# Nanobody replacements against a Bacillota quinol monooxygenase

A helix-borne methionine marks this site on a Bacillota quinol monooxygenase, where its greasy side chain lies among leucines, an isoleucine and several charged residues. All structures are computed, and each change in binding is a model's judgment of the variant's interface, not a measurement.

Target sequence: MIKIVAKNYVKADKVKDYIELAKKLVIATNDKDAGCVHYQLYQDTKDPQVLTFLEEWESEEHLKQHMEAEHFKEMVPALSKFQEKPGELNIYRVAE

Starting nanobody: EVQLVESGGGLVQAGGSLRLSCVASGINLSRNLMAWYRQPPGNERDWVATIFLKLTVYADSVKGRFTVSRDNAKNTLYLQMNSLEPEDTATYYCWDMNAYIWGQGTLVTVSS

Modelled complex:
Amino acid sequence: MIKIVAKNYVKADKVKDYIELAKKLVIATNDKDAGCVHYQLYQDTKDPQVLTFLEEWESEEHLKQHMEAEHFKEMVPALSKFQEKPGELNIYRVAE
Amino acid sequence: EVQLVESGGGLVQAGGSLRLSCVASGINLSRNLMAWYRQPPGNERDWVATIFLKLTVYADSVKGRFTVSRDNAKNTLYLQMNSLEPEDTATYYCWDMNAYIWGQGTLVTVSS
């Protein structure tokens, strides 16, 4: 099991547009991508410009298939245009 | 300052090979989602390949001919292009999802 935290810093005047597009990605990922355990967009309660994807995948192979999907290849680059600075991508496994 | 600089493009005969490089400065590529895109003359940018950690994925049109790799010590992303076809003619761009930046591009021309 792989957990991903993808934190994004969105331009103040683009927050609504970002959320609208990102929700389409969330719906498509949950509908079409095998091994998707959790995939959702969250907004920081203190800073509305901080939008974070929290993801869980059953395996690296399922994550690979997600990255091959048309919705990923189209929407992920499109979302990047709304960001004001580099995001943070963190990957976790269950602590042993 | 964060920069991506592509190099290694040029003119090559069909069936030939080229290796493209993308050197990063101001960021560490080892943990980033990195991709190669290409823009054929007069067309939009098309996705070519993505690398994330040890995972690599390719567009169907290049699968089996192109290999994306990374040298963490040199902070450099590579695209090895084999069995080149005229349809591979494009400006090739390196993209860093985490930094949301593109390189300036390197032109590849494949003659028949």
């Amino acid at each position: 099991m792989i957990k991903i935290v993808a934190k994004n810093y969105v331009k103040a005047d683009k927050v609504k547009d970002y959320i609208e597009l990102a929700k389409k990605l969330v719906i498509a990922t949950n509908d079409k991508d095998a091994g998707c355990v959790h995939y959702q967009l969250y907004q920081d309660t203190k800073d509305p410009q901080v939008l974070t994807f929290l993801e869980e995948w059953e395996s690296e192979e399922h994550l690979k298939q997600h990255m091959e999907a048309e919705h990923f290849k189209e929407m992920v680059p499109a979302l990047s245009k709304f960001q004001e600075k580099p995001g943070e991508l963190n990957i976790y496994r269950v602590a042993e | 300052e964060v920069q991506l600089v592509e190099s290694g493009g040029g003119l090559v005969q069909a069936g030939g090979s080229l290796r493209l490089s993308c050197v990063a400065s101001g960021i560490n590529l080892s943990r980033n989602l990195m991709a190669w895109y290409r823009q054929p003359p007069g067309n939009e940018r098309d996705w070519v390949a993505t690398i994330f950690l040890k995972l690599t994925v390719y567009a169907d049109s290049v699968k089996g001919r192109f290999t994306v790799s990374r040298d963490n010590a040199k902070n450099t992303l590579y695209l090895q292009m084999n069995s080149l076809e005229p349809e591979d003619t494009a400006t090739y761009y390196c993209w860093d999802m985490n930094a949301y930046i593109w390189g300036q591009g390197t032109l590849v021309t494949v003659s028949s």

Numbering is sequential along each chain, without an antibody numbering scheme. Every replacement is in the binder and is made on the running best. Initially, the binder's CDR2 covers the target's M67 and nearby L63, L89 and I91, while CDR3 follows the target from V76 to G87.

## Round 1: V57D

V57D is predicted to bind far worse. The CDR2 valine rests against the target's M67 and E68, whereas the aspartate variant cannot be placed reliably. A carboxylate probably suits neither the nonpolar methionine nor the like-charged glutamate.

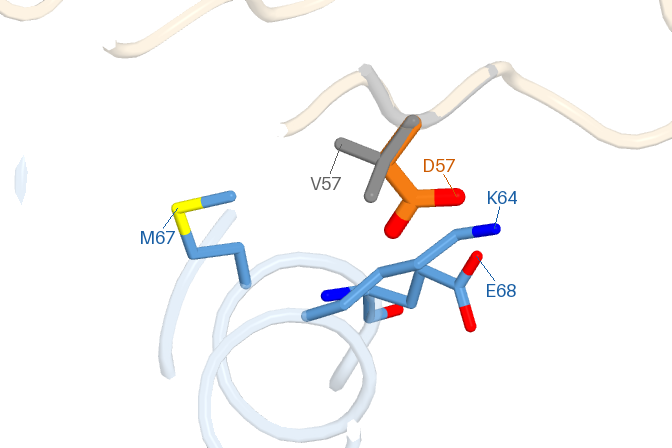
V57D overlaid on the earlier pose near target K64, M67 and E68, with the old side chain gray, the new one orange and target residues blue. Dashes in these pictures mark polar contacts in a single prediction; the text follows the consensus of the predictions, so the two can differ.

## Round 2: F52D+V57I+Y100N

With F52D+V57I+Y100N, predicted affinity is far lower, and the binding geometry becomes uncertain. Beforehand, binder F52 covers the target's L63, M67, L89 and I91, V57 meets M67 and E68, and Y100 lies against S80 and Q83. Putting a charge on F52's hydrophobic patch is a plausible cause, though this round cannot separate the replacements.

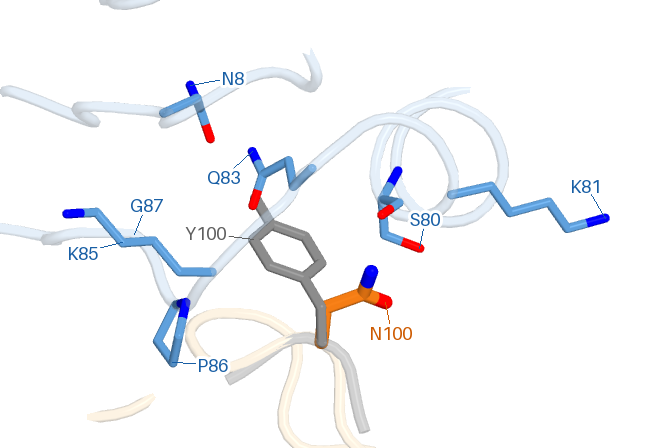
Y100N overlaid on the earlier pose near target S80, K81 and Q83.

## Round 3: A99R

A99R is disfavored by the calculation. The CDR3 alanine sits against the target's P86, and with arginine the model finds no dependable arrangement. A long, charged side chain may fit poorly beside the proline.

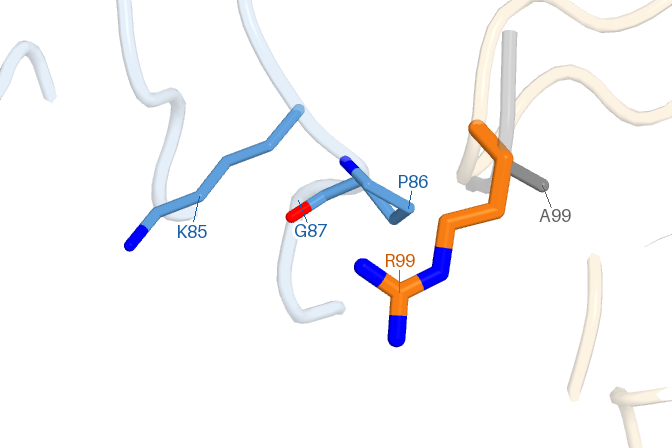
A99R overlaid on the earlier pose beside target K85, P86 and G87.

## Round 4: Y100N

Y100N alone is predicted to strengthen binding greatly and becomes the running best. Asparagine keeps the tyrosine's contacts with target S80 and Q83, reaches K81 and hydrogen-bonds to its backbone. Binder I27, R31 and W95 also gain contact with P86, I91 and K81, respectively. The compact amide may let CDR3 settle closer. Round 2's loss therefore seems to stem from its CDR2 replacements.

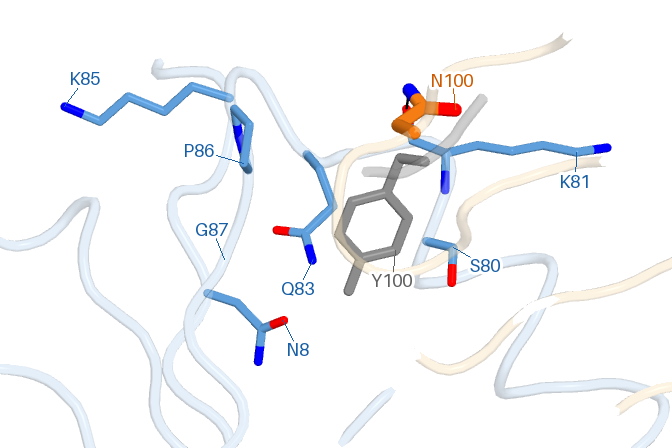
Y100N among target S80, K81 and Q83.

## Round 5: R31N+F52L+K54H

R31N+F52L+K54H is predicted to bind better and is carried forward. In CDR1, R31's contact with target I91 gives way to an asparagine that only grazes L89 and I91. Leucine at 52 keeps M67 and I91 but gives up the phenylalanine's I4, L63 and L89. Binder K54, whose initial salt bridge to E60 is already gone, becomes a histidine that hydrogen-bonds to that glutamate. The new bond may help, but no replacement can be credited individually.

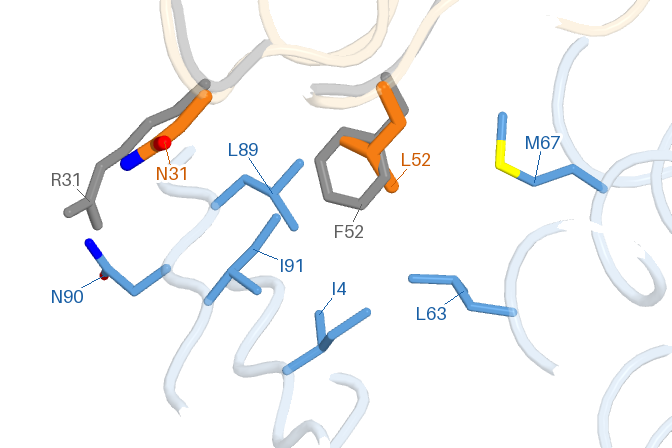
F52L and R31N near target L63, M67, L89 and I91.

## Round 6: V57A

V57A is predicted to be very damaging. Alanine still meets target E68 but loses M67, and the binder's L55, W95 and M97 lose interactions with K64, K81 and S80, respectively. Valine's branches apparently help seat the whole interface.

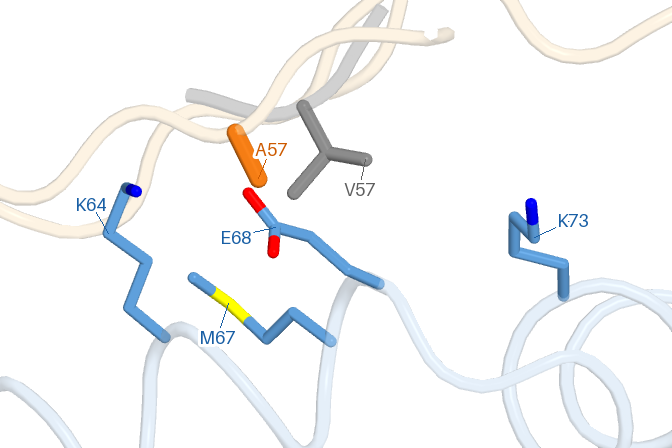
V57A beside target M67 and E68.

## Round 7: L53D+L55I+N100D

L53D+L55I+N100D is predicted to be tolerated, with no clear gain, so the running best stands. Each new residue keeps its predecessor's target neighbors: I91 for position 53; E60, L63, K64 and M67 for 55; S80 and Q83 for 100. Binder L52 adds L63 and L89, and T56 gains a backbone hydrogen bond to K64. Similar side-chain sizes may explain the tolerance.

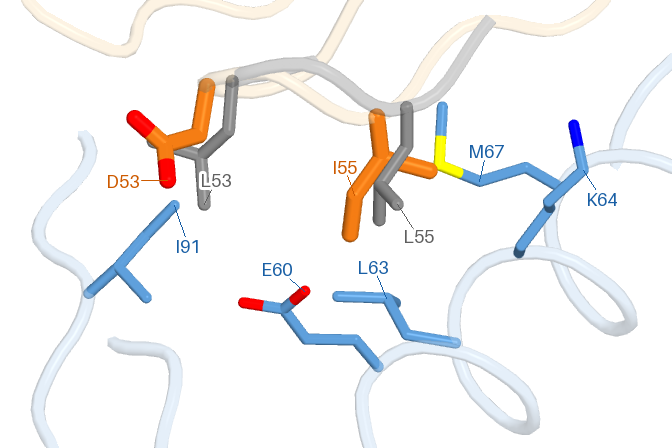
L55I and L53D near target E60, L63, K64, M67 and I91.

## Round 8: L53D

L53D alone leaves predicted affinity about the same and is not kept. Aspartate touches target I91 as leucine does, while binder N31 gains I91 and L52 gains L63 and L89. Accepting a charge suggests that position 53 is partly exposed to solvent.

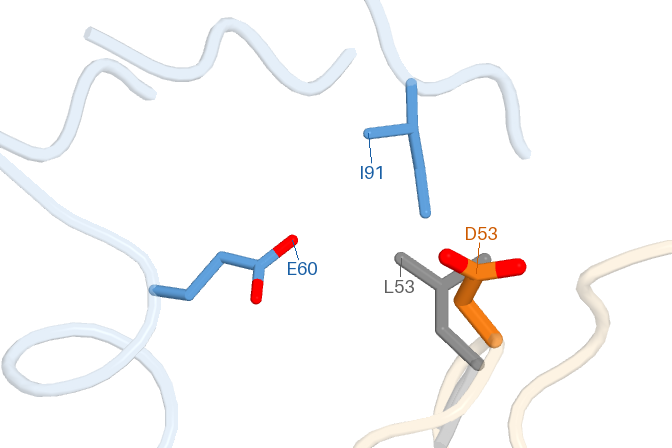
L53D with target E60 and I91.

## Round 9: L55I+V57A+N98Q

The calculation strongly disfavors L55I+V57A+N98Q. Positions 55 and 57 keep their target neighbors, this time including M67 for the alanine. Glutamine retains N98's contacts with Q83, G87 and L89 and adds a hydrogen bond to G87's backbone. However, binder L33, W95 and M97 lose interactions with F72, K81 and S80, respectively. V57A, costly alone, is the likeliest cause.

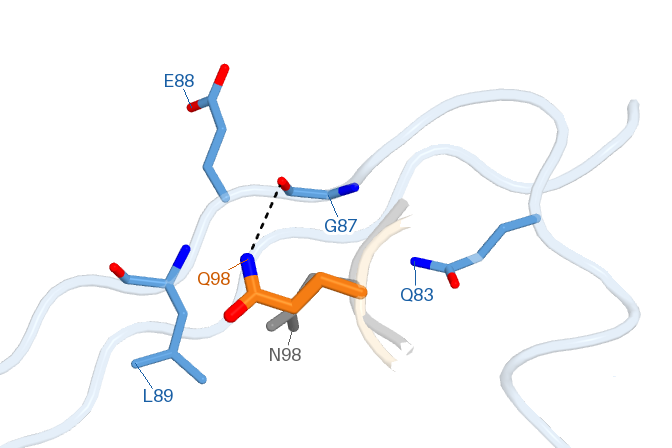
N98Q near target Q83, G87 and L89.

## Round 10: L55W

L55W is predicted to weaken binding sharply. Leucine lies along the target helix at E60, L63, K64 and M67. Tryptophan hydrogen-bonds to E60, keeps L63 and reaches I91, but leaves K64 and M67. The large ring seems unable to take leucine's place, and the added bond does not compensate.

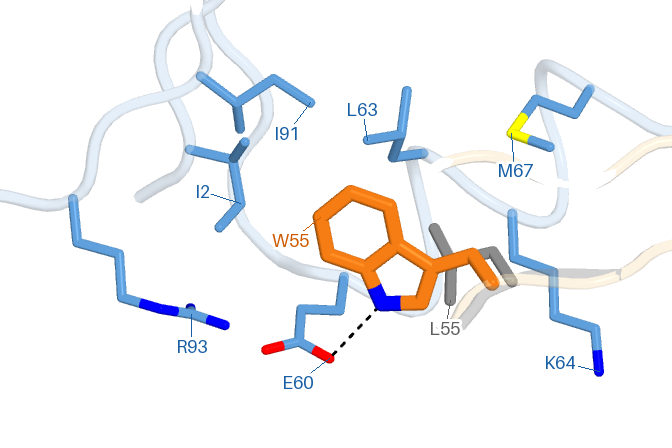
L55W among target E60, L63, K64, M67 and I91.

## Round 11: L52E+L55I+A99V

L52E+L55I+A99V is predicted to bind far worse, with no trustworthy placement. Previously, L52 touches target M67 and I91, L55 the helix from E60 to M67, and A99 the loop at P86. Glutamate on a hydrophobic patch is a likely problem, echoing F52D, although neither acid is tested alone.

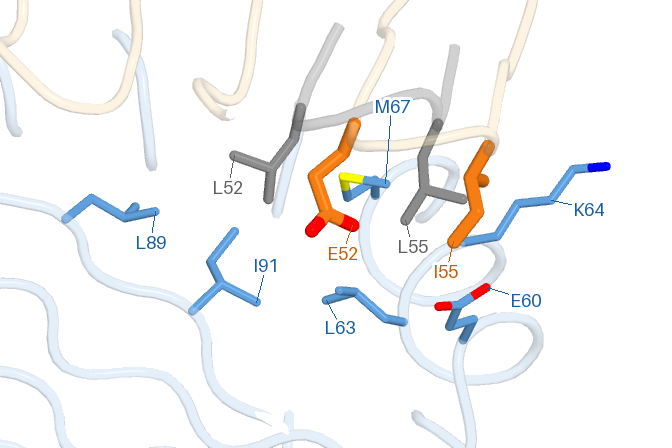
L55I and L52E overlaid on the earlier pose near target L63, M67, L89 and I91.

## Round 12: L33T+L52V+N98S

For L33T+L52V+N98S, predicted affinity falls steeply, and the model cannot settle on a complex. The replacements shorten side chains that meet target F72 (L33), M67 and I91 (L52), and L89 (N98). Lost reach at any of them could matter.

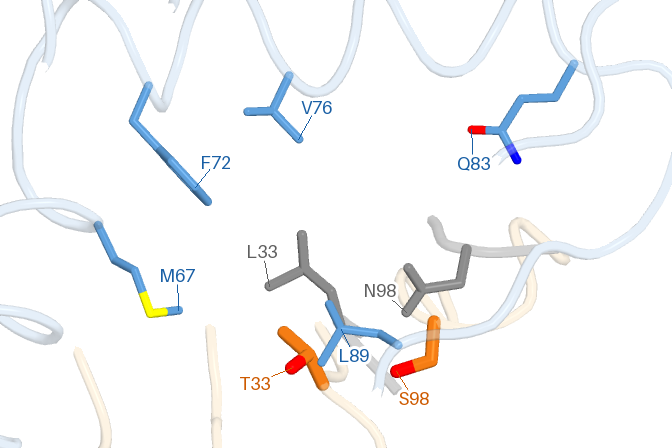
N98S and L33T overlaid on the earlier pose near target F72, V76, Q83 and L89.

## Round 13: L52V

L52V by itself is predicted to bind far worse. Valine retains target M67 but loses I91, so it appears too short to span helix and strand. Binder V57 picks up K64 as L55 loses it, while W95 loses K81 and M97 loses P77. This replacement could account for round 12.

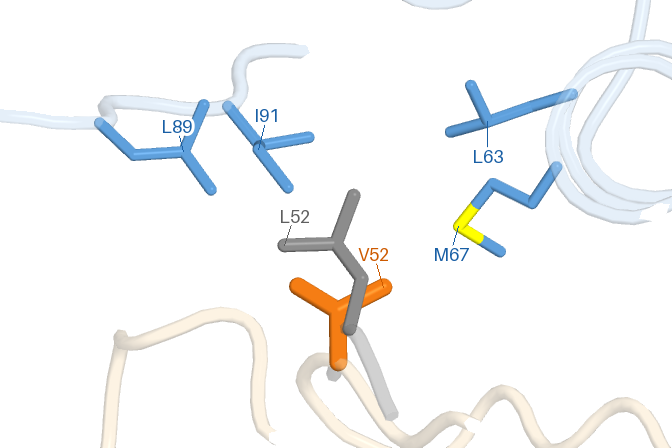
L52V with target L63, M67, L89 and I91.

## Round 14: L33K+L55V+A99G

L33K+L55V+A99G is heavily disfavored by the calculation. Lysine at 33 keeps target F72 and adds V76, but brings charge to nonpolar neighbors. Valine at 55 loses L63, glycine at 99 only skims the P86 loop, and binder L52 trades I91 for L89. Thinner hydrophobic contact may contribute, but the individual effects are unresolved.

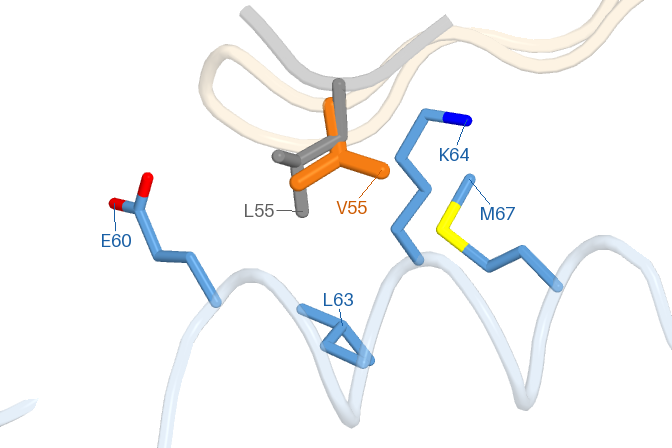
L55V beside target E60, L63, K64 and M67.

## Round 15: W95H

W95H is predicted to weaken binding. The CDR3 tryptophan covers target P77, S80 and K81, whereas histidine merely brushes S80. Binder M97 also loses its backbone hydrogen bond to S80, and N100 loses Q83. The smaller ring probably offers too little surface to hold this helix.

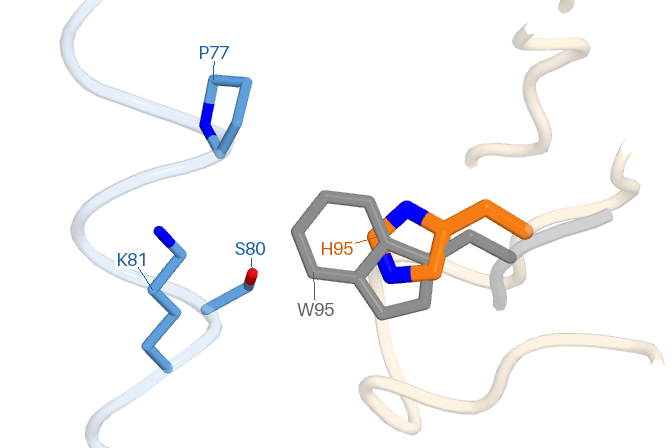
W95H near target P77, S80 and K81.

## Round 16: N32I+N98S+A99V

Predicted affinity is much lower for N32I+N98S+A99V. Position 32 loses its faint contact with target L89, and valine at 99 still meets P86. Serine at 98 keeps the backbone hydrogen bond to Q83 but loses L89 and the backbone pairing with G87. Binder L33, L55 and W95 also shed contacts. A displaced CDR3 is plausible, though no single replacement can be blamed.

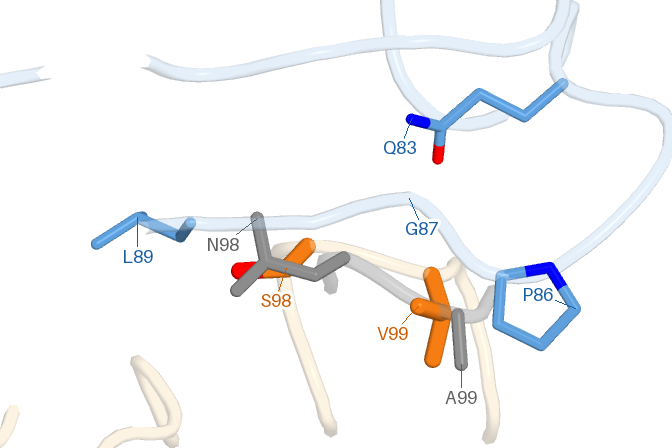
N98S and A99V near target Q83, P86, G87 and L89.

## Round 17: A99Y

A99Y is predicted to be highly damaging. Tyrosine touches target P86 as alanine does, but binder W95 loses S80 and K81, and M97 loses P77. Together with A99R, this suggests that bulk here unseats CDR3.

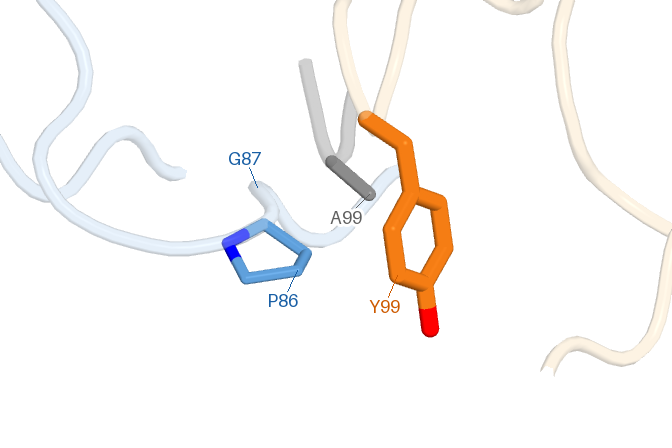
A99Y beside target P86 and G87.

## Overall best design

The overall best comes from round 5 and carries R31N+F52L+K54H+Y100N. It is predicted to bind far better than the start, with a confidently modelled interface.

Final nanobody: EVQLVESGGGLVQAGGSLRLSCVASGINLSNNLMAWYRQPPGNERDWVATILLHLTVYADSVKGRFTVSRDNAKNTLYLQMNSLEPEDTATYYCWDMNANIWGQGTLVTVSS

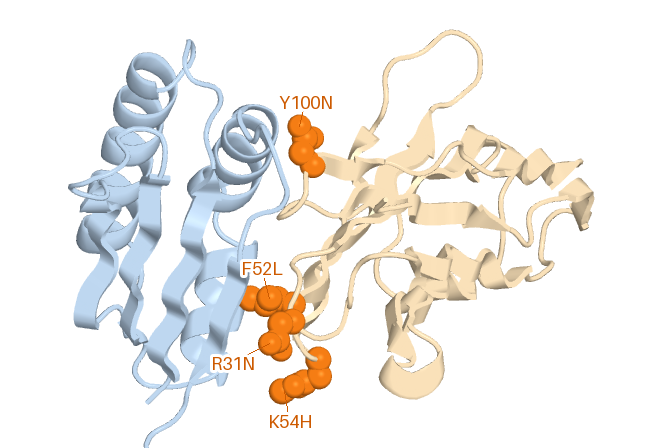
The final complex, with the target pale blue, the binder pale orange and side chains that differ from the start as orange spheres.

## What the target wants

Around the target's M67, the predictions favor closely fitted hydrophobic side chains in CDR2: leucine at 52 reaching I91, leucine or possibly isoleucine at 55, and valine at 57. Histidine at 54 offers a hydrogen bond to E60, though its separate value is untested. Position 53 accepts leucine or aspartate.

In CDR3, the predictions favor tryptophan at 95 over target P77, S80 and K81, a small alanine at 99 against P86, and compact, polar asparagine at 100. Binder M97 and N98 supply backbone hydrogen bonds, while L33 and framework W47 meet target F72 and K73.

The calculations argue against shrinking 57 or 95, shortening 52 to valine, placing large side chains at 55 or 99, and putting an acid at 57 or, less certainly, at 52.